Nanobody substitutions against the 4-vinyl reductase 4VR

The target, 4-vinyl reductase 4VR from Methanococcales: MAQIPLDILKNTNRPTLGDSINTVLFRIIRFADLEKYLGDGANAVLYASGKKFGESLDLKSVDDVIEFCKDNKIGIVEIVNENPLQVRVYECITCSGLPKMGKTLCHFEGGFIAGCLENIFGKKVQVKETHCAGLGHEYCQFDVKILG

The starting binder, a 126-residue nanobody: QVQLQESGGGLVQAGGSLRLSCAASGGIFSLHNMAWFRQAPGKAREFAAGIRSSGSTIDYEDSVKGRFTISRDNAKNTMYLQMNSLKPEDTAVYYCAATYASRGYELVQGEPYNYWGKGTQVTVSS

This is the structural model for those sequences.
């Protein structure tokens, strides 16, 4: 199944309303029925979808990932530590401002980071979310394992 | 915990050239923006040149612009500073510095570079 290319998705015709949307609308779509239809598998599907999307962008450097996320208002990405590799995301579009829910929420973003970094490092990457608003934190944070 | 080691310093006559190297180990070099700083005798350490983790977005302090060229080879975990048309006022200890890509390589005092080399002496005789 072919993914719709980003450059096609950018084709819009919204002269009156503009191209911006509220974070709430994104979150309604992200949360409202996805887990209802996918059940326990929703997290894995979100991660896989994010990974495919990240791979499709073919970003060439960590700078490009940081810029892409900021420009598209996905979040503010920071490298926290390199051994182990830890990536933090402030103002995450999915979870920032949400209350504690006893679980991590940013599965798509975790996959996205993995897909981007696989292209950049030329190696397989596993990403695990360790901090999230759903766990009570003020940011998202991910452990990144670079596999040989 | 990238560790940085400079090399390539020495004594050179005015008008000459040197190439400094900054070798990195113990970390993931490609995650870092890099910079060269220099400290002349009796003066504060100051920014000379900076380069982003991708190798793009290169910046130079005005007094070295056109004479110095910064570059990096992420495959070799090494940053370079090619210094041409050297002047006596270029005499300084040159330090390489690294910070995570998200921080930038800023020209500001008190910049938050995480990792520093021990420096290499460059002496330019008249």
């Amino acid at each position: 199944m072919a993914q719709i290319p980003l450059d096609i998705l950018k084709n819009t015709n919204r002269p009156t309303l503009g191209d911006s949307i509220n974070t709430v609308l994104f979150r309604i779509i992200r949360f409202a029925d996805l887990e209802k239809y996918l059940g326990d598998g929703a997290n894995a599907v979100l991660y896989a979808s994010g990974k495919k999307f990240g791979e499709s962008l073919d970003l060439k450097s960590v700078d490009d990932v940081i810029e892409f996320c900021k420009d598209n208002k996905i979040g503010i990405v920071e490298i926290v530590n390199e051994n182990p590799l830890q990536v933090r995301v402030y103002e995450c579009i999915t979870c920032s401002g949400l209350p504690k829910m006893g679980k991590t929420l940013c599965h798509f973003e975790g996959g996205f980071i993995a897909g981007c970094l696989e292209n950049i490092f030329g190696k397989k990457v596993q990403v695990k979310e360790t901090h999230c608003a759903g766990l009570g934190h003020e940011y998202c944070q991910f452990d990144v394992k670079i596999l040989g | 915990q990238v560790q940085l080691q400079e090399s390539g310093g020495g004594l050179v006559q005015a008008g000459g050239s040197l190439r400094l190297s900054c070798a990195a180990s113990g970390g993931i070099f490609s995650l870092h923006n890099m910079a060269w700083f220099r400290q002349a005798p009796g003066k504060a350490r100051e920014f000379a040149a900076g380069i982003r983790s991708s190798g793009s977005t290169i910046d130079y302090e005005d007094s070295v612009k056109g004479r110095f060229t910064i570059s990096r080879d992420n495959a070799k975990n090494t940053m370079y500073l090619q210094m041409n048309s050297l002047k006596p006022e270029d005499t300084a200890v040159y330090y390489c510095a690294a910070t995570y890509a998200s921080r930038g390589y800023e020209l500001v005092q008190g910049e938050p570079y995480n990792y520093w080399g021990k420096g290499t002496q460059v002496t330019v005789s008249s």

The site spans the target's strand around I79, the adjoining loop with E82 and L85, and helices bearing V62, D63 and F121, so it mixes hydrophobic and acidic side chains. At the start, the binder's CDR1 lies against E82 and F121, CDR2 meets D63, and CDR3 reaches the strand. Numbering runs sequentially along each chain and follows no antibody scheme.

All structures and binding changes here are computed rather than measured. Each variant is built on, and compared with, the best design so far, called the baseline.

Is predicted binding preserved, improved or reduced following I28R in CDR1?

Prediction: Reduced. I28 rests against the target's F121, and its backbone hydrogen-bonds to E82. The arginine variant cannot be placed reliably on the target, so its contacts are unknown. A charged side chain is probably a poor replacement for a hydrophobic one beside that aromatic ring.

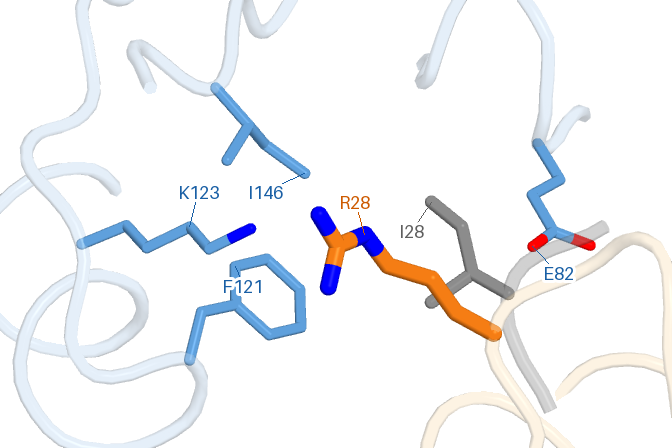
I28R near the target's E82 and F121, with the old side chain in gray, the new one in orange and target residues in blue. Each close-up shows one of several predicted models, with close polar atoms joined by dashes; the discussion ignores those that don't recur across predictions.

Does modelled binding rise after S54L in CDR2?

Prediction: No, it falls. S54 only grazes the target's S61 and D63, yet with leucine there is no dependable model of the complex. This polar edge may be unsuited to a larger, hydrophobic side chain.

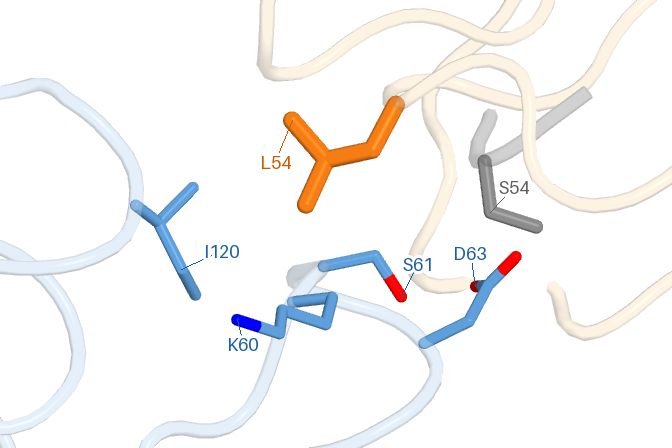
S54L beside the target's K60, S61 and D63.

If only variants expected to improve binding are worth making, does Y100E in CDR3 qualify?

Prediction: It doesn't; binding goes down. Y100 lies across the target's I79, N81 and E82 and hydrogen-bonds to the E82 backbone. Glutamate removes the ring and would bring a negative charge close to E82. Either could explain why the variant's placement becomes uncertain.

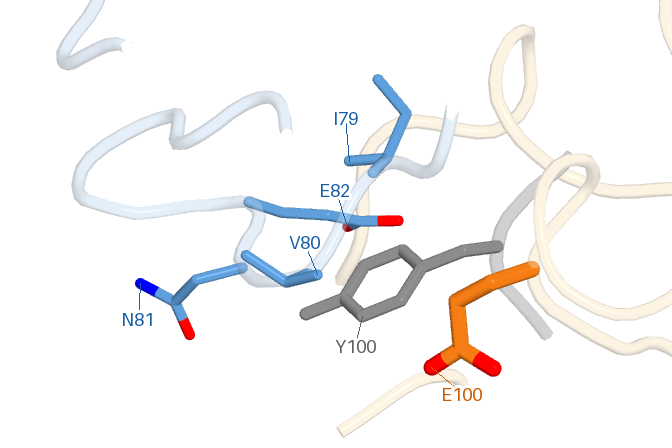
Y100E with target residues I79 through E82.

Is the S30W variant, altered in CDR1, predicted to be a poorer binder than the baseline?

Prediction: Yes, a poorer binder. S30 just brushes the target's F121. Tryptophan could in principle stack on that ring, but no convincing bound arrangement emerges, perhaps because the rigid indole is too bulky here.

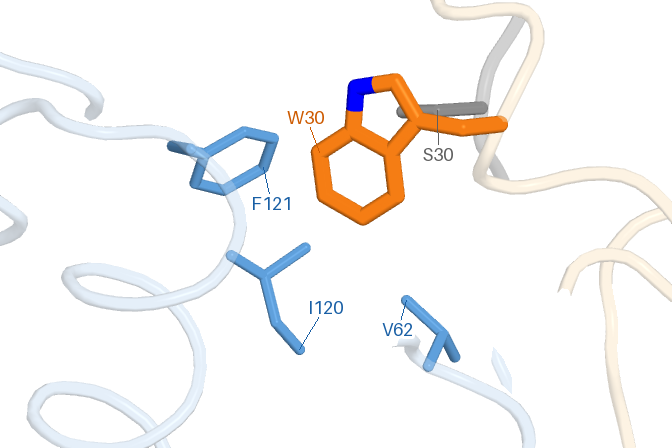
S30W near the target's V62, I120 and F121.

Were the binder to carry Y100P, how would it fare against the target?

Prediction: Likely worse than the baseline, with no clear docking position. Proline cannot reproduce tyrosine's reach over the target's I79, N81 and E82 or its hydrogen bond, and it may also distort the CDR3 backbone.

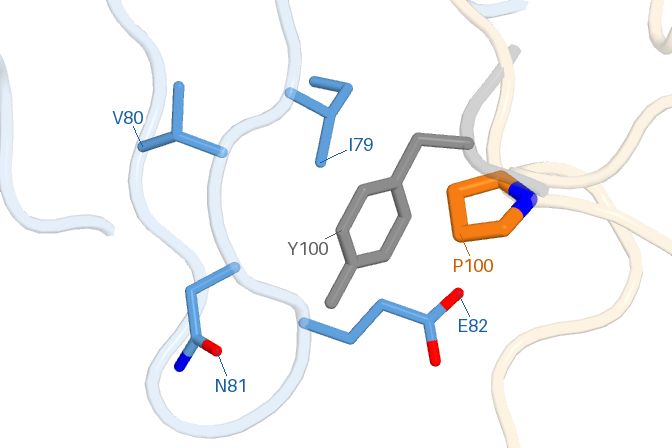
Y100P beside the target's I79, N81 and E82.

For the variant combining L31G, S53W, S54P and S102N, which way does computed binding move?

Prediction: Downward; binding deteriorates. The substitutions span all three CDRs. In the baseline, L31 nestles among the target's V62, L85 and F121, S53 and S54 skim D63, and S102 touches E78 and hydrogen-bonds to the I79 backbone. The variant gives no trustworthy complex. Losing leucine's packing is a plausible cause, but no single substitution can be blamed.

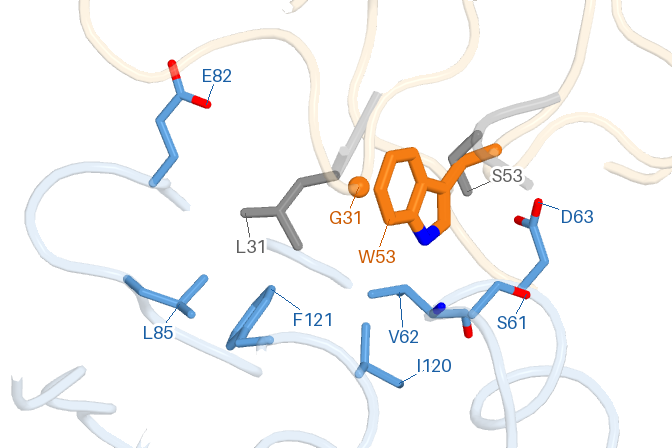
S53W and L31G, with the variant laid onto the earlier pose, near the target's V62, D63, L85 and F121.

Does R103Y in CDR3 preserve, improve or reduce predicted binding?

Prediction: It improves binding, and Y103 enters the baseline. R103 makes only glancing contact with the target's E78, whereas tyrosine settles against K70. An aromatic ring can lie along lysine's hydrocarbon stem without charge repulsion, which may explain the gain.

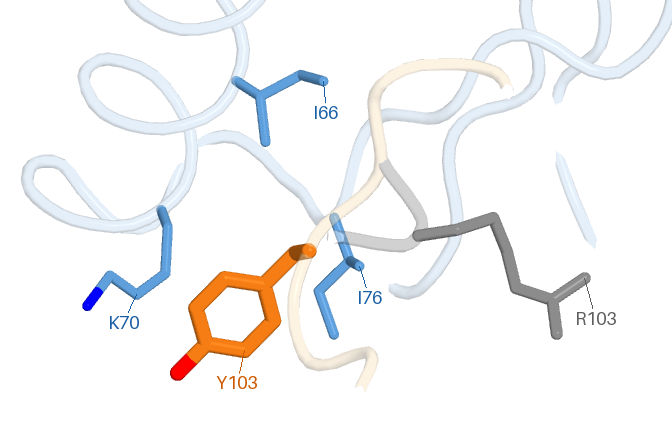
R103Y, with the old binder laid onto the new pose, beside the target's I66, K70 and I76.

Does computed binding rise after S30Q?

Prediction: Yes, it rises, and Q30 is carried forward. Serine hardly reaches the target's V62 and F121, while glutamine leans on F121. The binder's neighbouring L31 trades F121 for E82 and L85. Set beside the tryptophan result, this suggests that position 30 benefits from extra length when the side chain is slim and flexible.

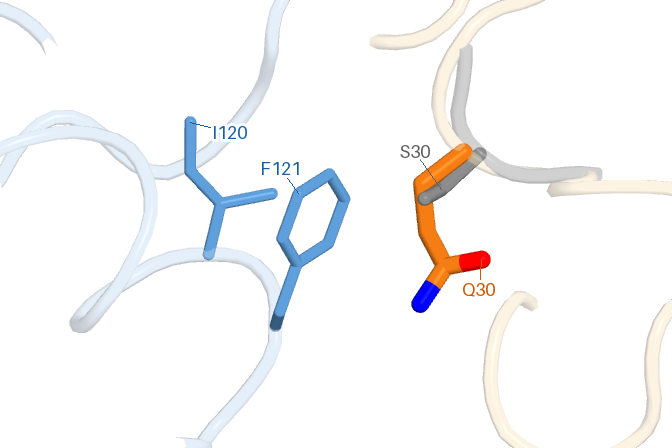
S30Q with the target's I120 and F121.

Does R52A in CDR2 qualify as a predicted improvement?

Prediction: It doesn't; binding goes down sharply. R52 presses against the target's D63 and forms a salt bridge with it. Alanine has neither the reach nor the charge, and the variant finds no reliable seat, suggesting that this pairing helps anchor CDR2.

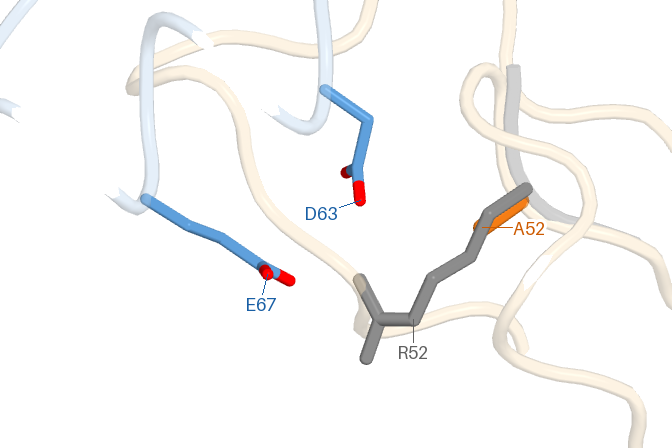
R52A, with the variant laid onto the earlier pose, near the target's D63 and E67.

Is the Y100R variant expected to bind more poorly than the baseline?

Prediction: Yes, far more poorly. Arginine could complement the charge of the target's E82, but no credible complex forms to replace tyrosine's contacts with I79, N81 and E82. With both charges losing here, the ring's shape and hydrogen bond seem to matter more than electrostatics.

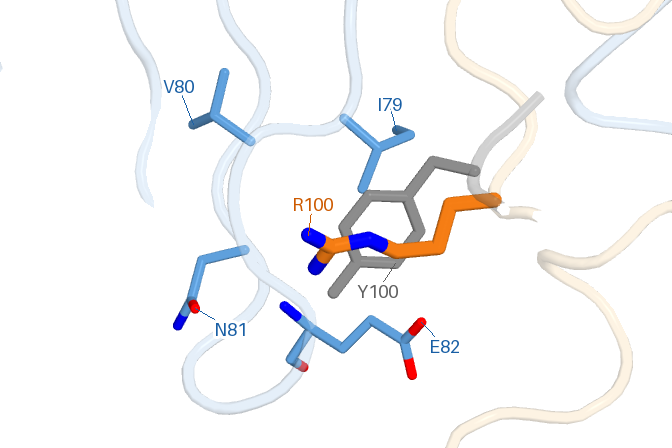
Y100R alongside target residues I79 through E82.

How would a binder carrying S54Y fare relative to the baseline?

Prediction: Likely much worse. S54 sits at the fringe of the target's S61, D63 and D64, and tyrosine leaves the binding mode unresolved. Leucine also loses here, so a shortage of room is a reasonable inference.

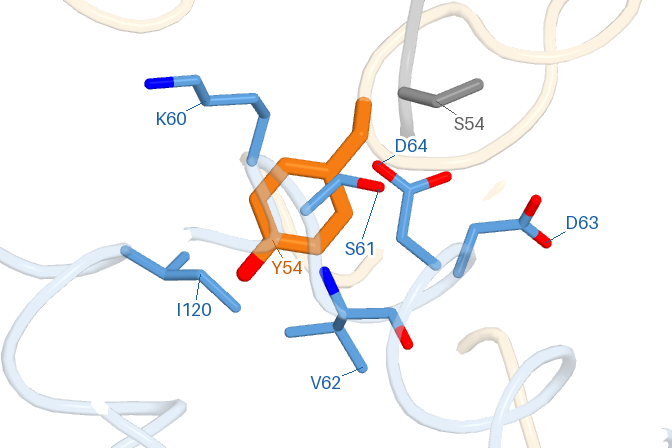
S54Y, with the variant laid onto the earlier pose, near the target's S61, D63 and D64.

In which direction, if any, does Y100S shift modelled binding?

Prediction: Steeply downward, and the variant cannot be positioned with confidence. Serine keeps a hydroxyl but is probably too short to cover the target's I79 and N81 or reach the E82 backbone as tyrosine does. A hydroxyl alone appears insufficient.

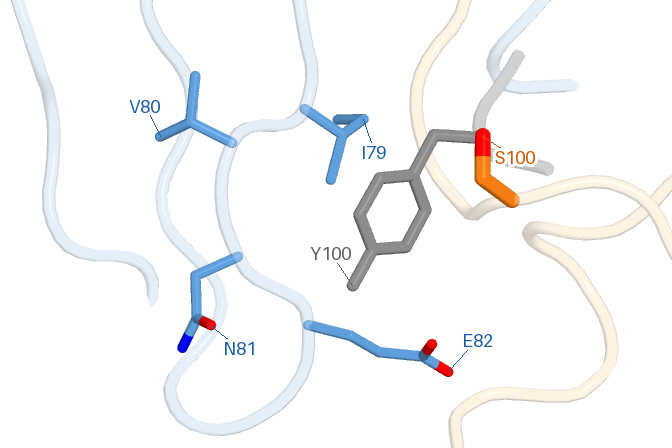
Y100S near the target's I79, N81 and E82.

Is predicted binding preserved, improved or reduced following S53T in CDR2?

Prediction: Improved, so T53 joins the baseline. S53 by now hydrogen-bonds to the backbone of the target's D63. Threonine keeps that bond, adds others to D63 through its own backbone and side chain, and packs against it, although the binder's A101 loses its contact with D63. The extra methyl group may fill space while steadying the hydroxyl.

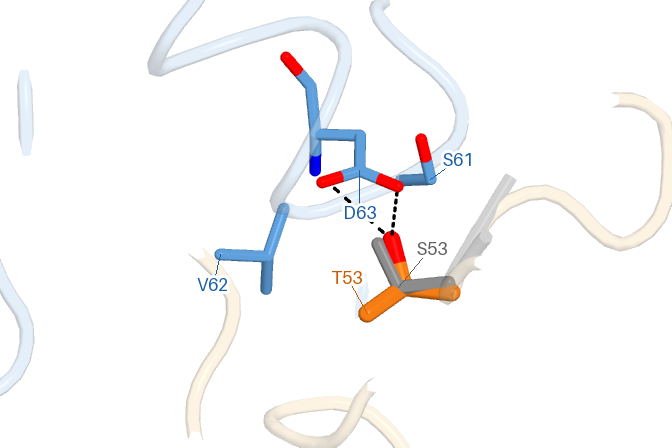
S53T with the target's S61, V62 and D63.

Does modelled binding rise after T53E?

Prediction: No, it falls a long way. The threonine hydroxyl that bonds to the target's D63 is gone, and no dependable bound structure remains. A longer, negatively charged side chain would probably be repelled by D63 and D64.

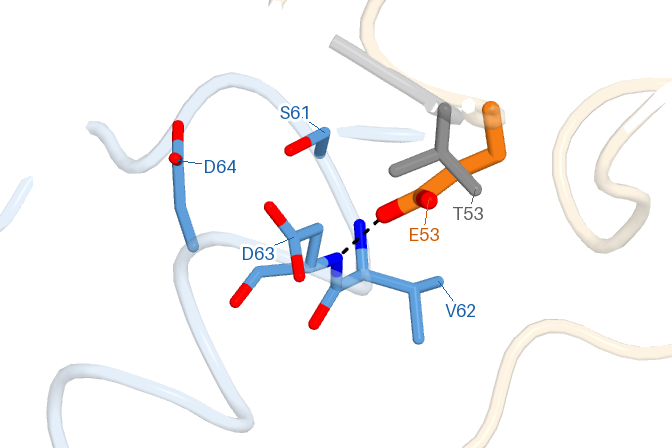
T53E beside target residues S61 through D64.

If a predicted gain in binding is the requirement, does G104F in CDR3 qualify?

Prediction: It doesn't; binding is about flat, and the baseline keeps glycine. G104 has no lasting contact, while phenylalanine lies on the target's I76, E78 and Y90. Elsewhere, the binder gains L31 packing against F121, a restored R52 salt bridge to D63, and a backbone bond from A101 to I79. However, its I28 leaves L85 and its T53 gives up some hydrogen bonding to D63. The gains and losses may cancel.

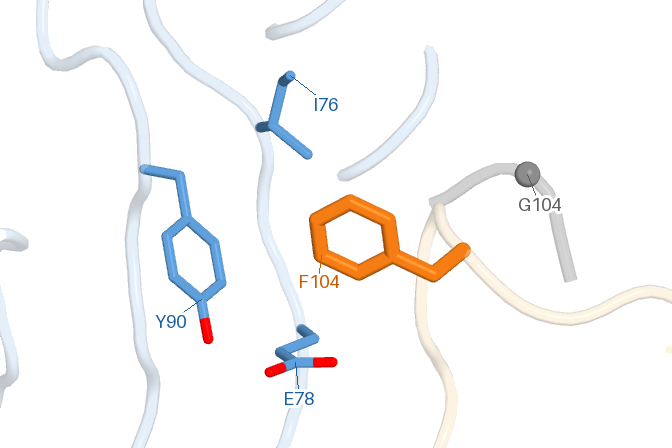
G104F, with the old binder laid onto the new pose, against the target's I76, E78 and Y90.

Is the variant with H32Y in CDR1 and S102G, G104F and Y105F in CDR3 predicted to be a poorer binder than the baseline?

Prediction: No, it is a better binder, and all four substitutions are kept. Where H32 only skirts the target's E82, tyrosine both packs against it and hydrogen-bonds to it. F104 again covers the target's I76, E78 and Y90, now with a backbone hydrogen bond to E78. Position 102 goes from brushing I66 to brushing V77 and E78 as well, and position 105 has no persistent contact before or after.

Elsewhere, the binder's Q30 reaches I120, L31 meets F121 and R52 regains its salt bridge, while its V2 and T53 lose backbone hydrogen bonds and I28 leaves L85. Since G104F alone is about neutral, the gain seems to need at least one of the other substitutions, but their effects cannot be separated.

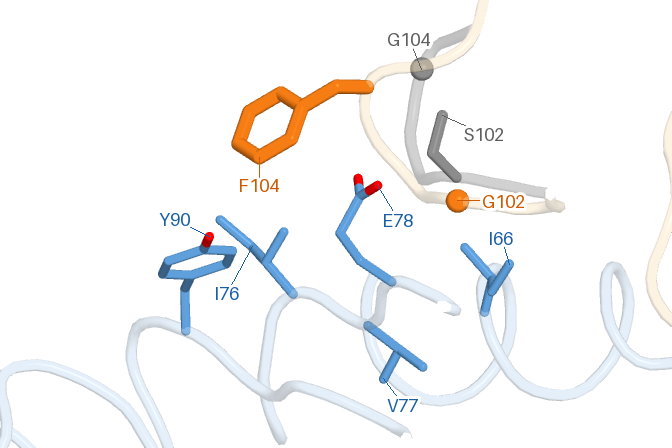
G104F and S102G, with the old binder laid onto the new pose, near the target's I66, I76, V77, E78 and Y90.

Were the binder to carry T99G in CDR3, how would it compare?

Prediction: Likely better than the baseline, and G99 is adopted. Neither residue makes sustained contact with the target, so the contacts do not explain the result. Glycine might let the loop settle more comfortably.

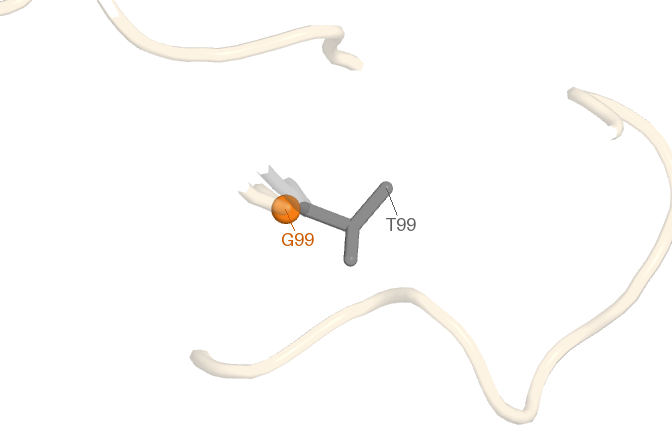
T99G, with no target residue close enough to be drawn.

For G27L in CDR1, what is the direction of any change in computed binding?

Prediction: Essentially no change, so G27 stays. Glycine and leucine both make only marginal contact with the target's E82, and the added side chain appears to find nothing to grip.

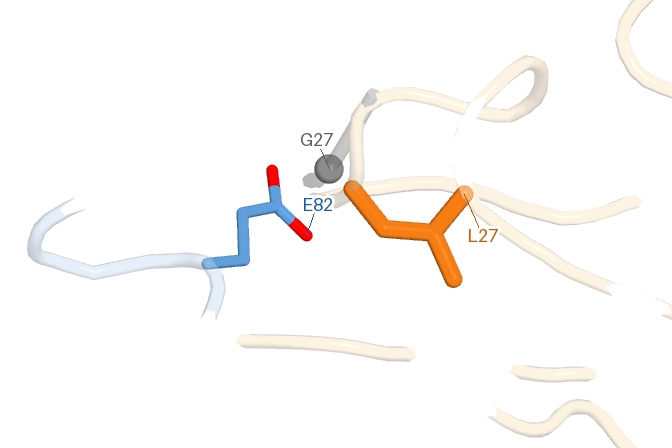
G27L near the target's E82.

The best design overall carries S30Q, H32Y, S53T, T99G, S102G, R103Y, G104F and Y105F. It is predicted to bind far better than the starting nanobody, with a confidently modelled interface.

Its sequence: QVQLQESGGGLVQAGGSLRLSCAASGGIFQLYNMAWFRQAPGKAREFAAGIRTSGSTIDYEDSVKGRFTISRDNAKNTMYLQMNSLKPEDTAVYYCAAGYAGYFFELVQGEPYNYWGKGTQVTVSS

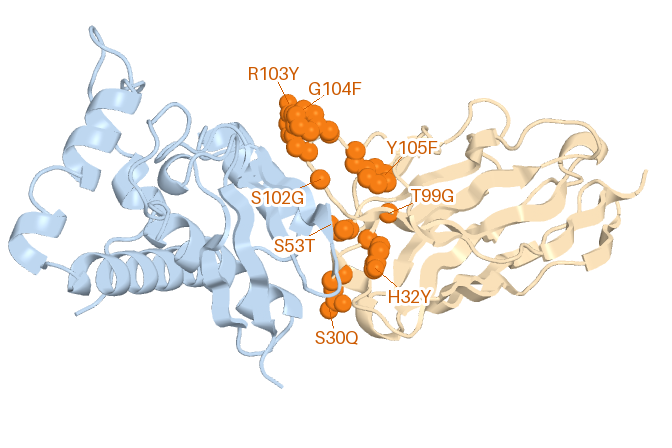
The whole final complex, with the target in pale blue, the binder in pale orange and side chains that differ from the start as orange spheres.

What does this target want from a binder? Along its strands, the predictions favor aromatic side chains in CDR3. The binder's Y100 covers I79 through E82 and outperforms glutamate, proline, arginine and serine. Its Y103 lies on I66, K70 and I76, and its F104 on I76, E78 and Y90, although F104 brings no gain alone. Backbone hydrogen bonds from A101, Y103 and F104 tie this loop to the target's V77 through I79, and glycine is preferred to threonine at binder position 99.

In CDR1, the predictions favor hydrophobic I28 and L31 and a flexible Q30 around the target's F121, with Y32 bonding to E82 in the best design. In CDR2, they favor a positive R52 and a compact, hydroxyl-bearing T53 facing the target's D63. They disfavor acidic residues at binder positions 53 and 100, arginine at 28, tryptophan at 30, bulky side chains at 54, and trimming away R52 or Y100.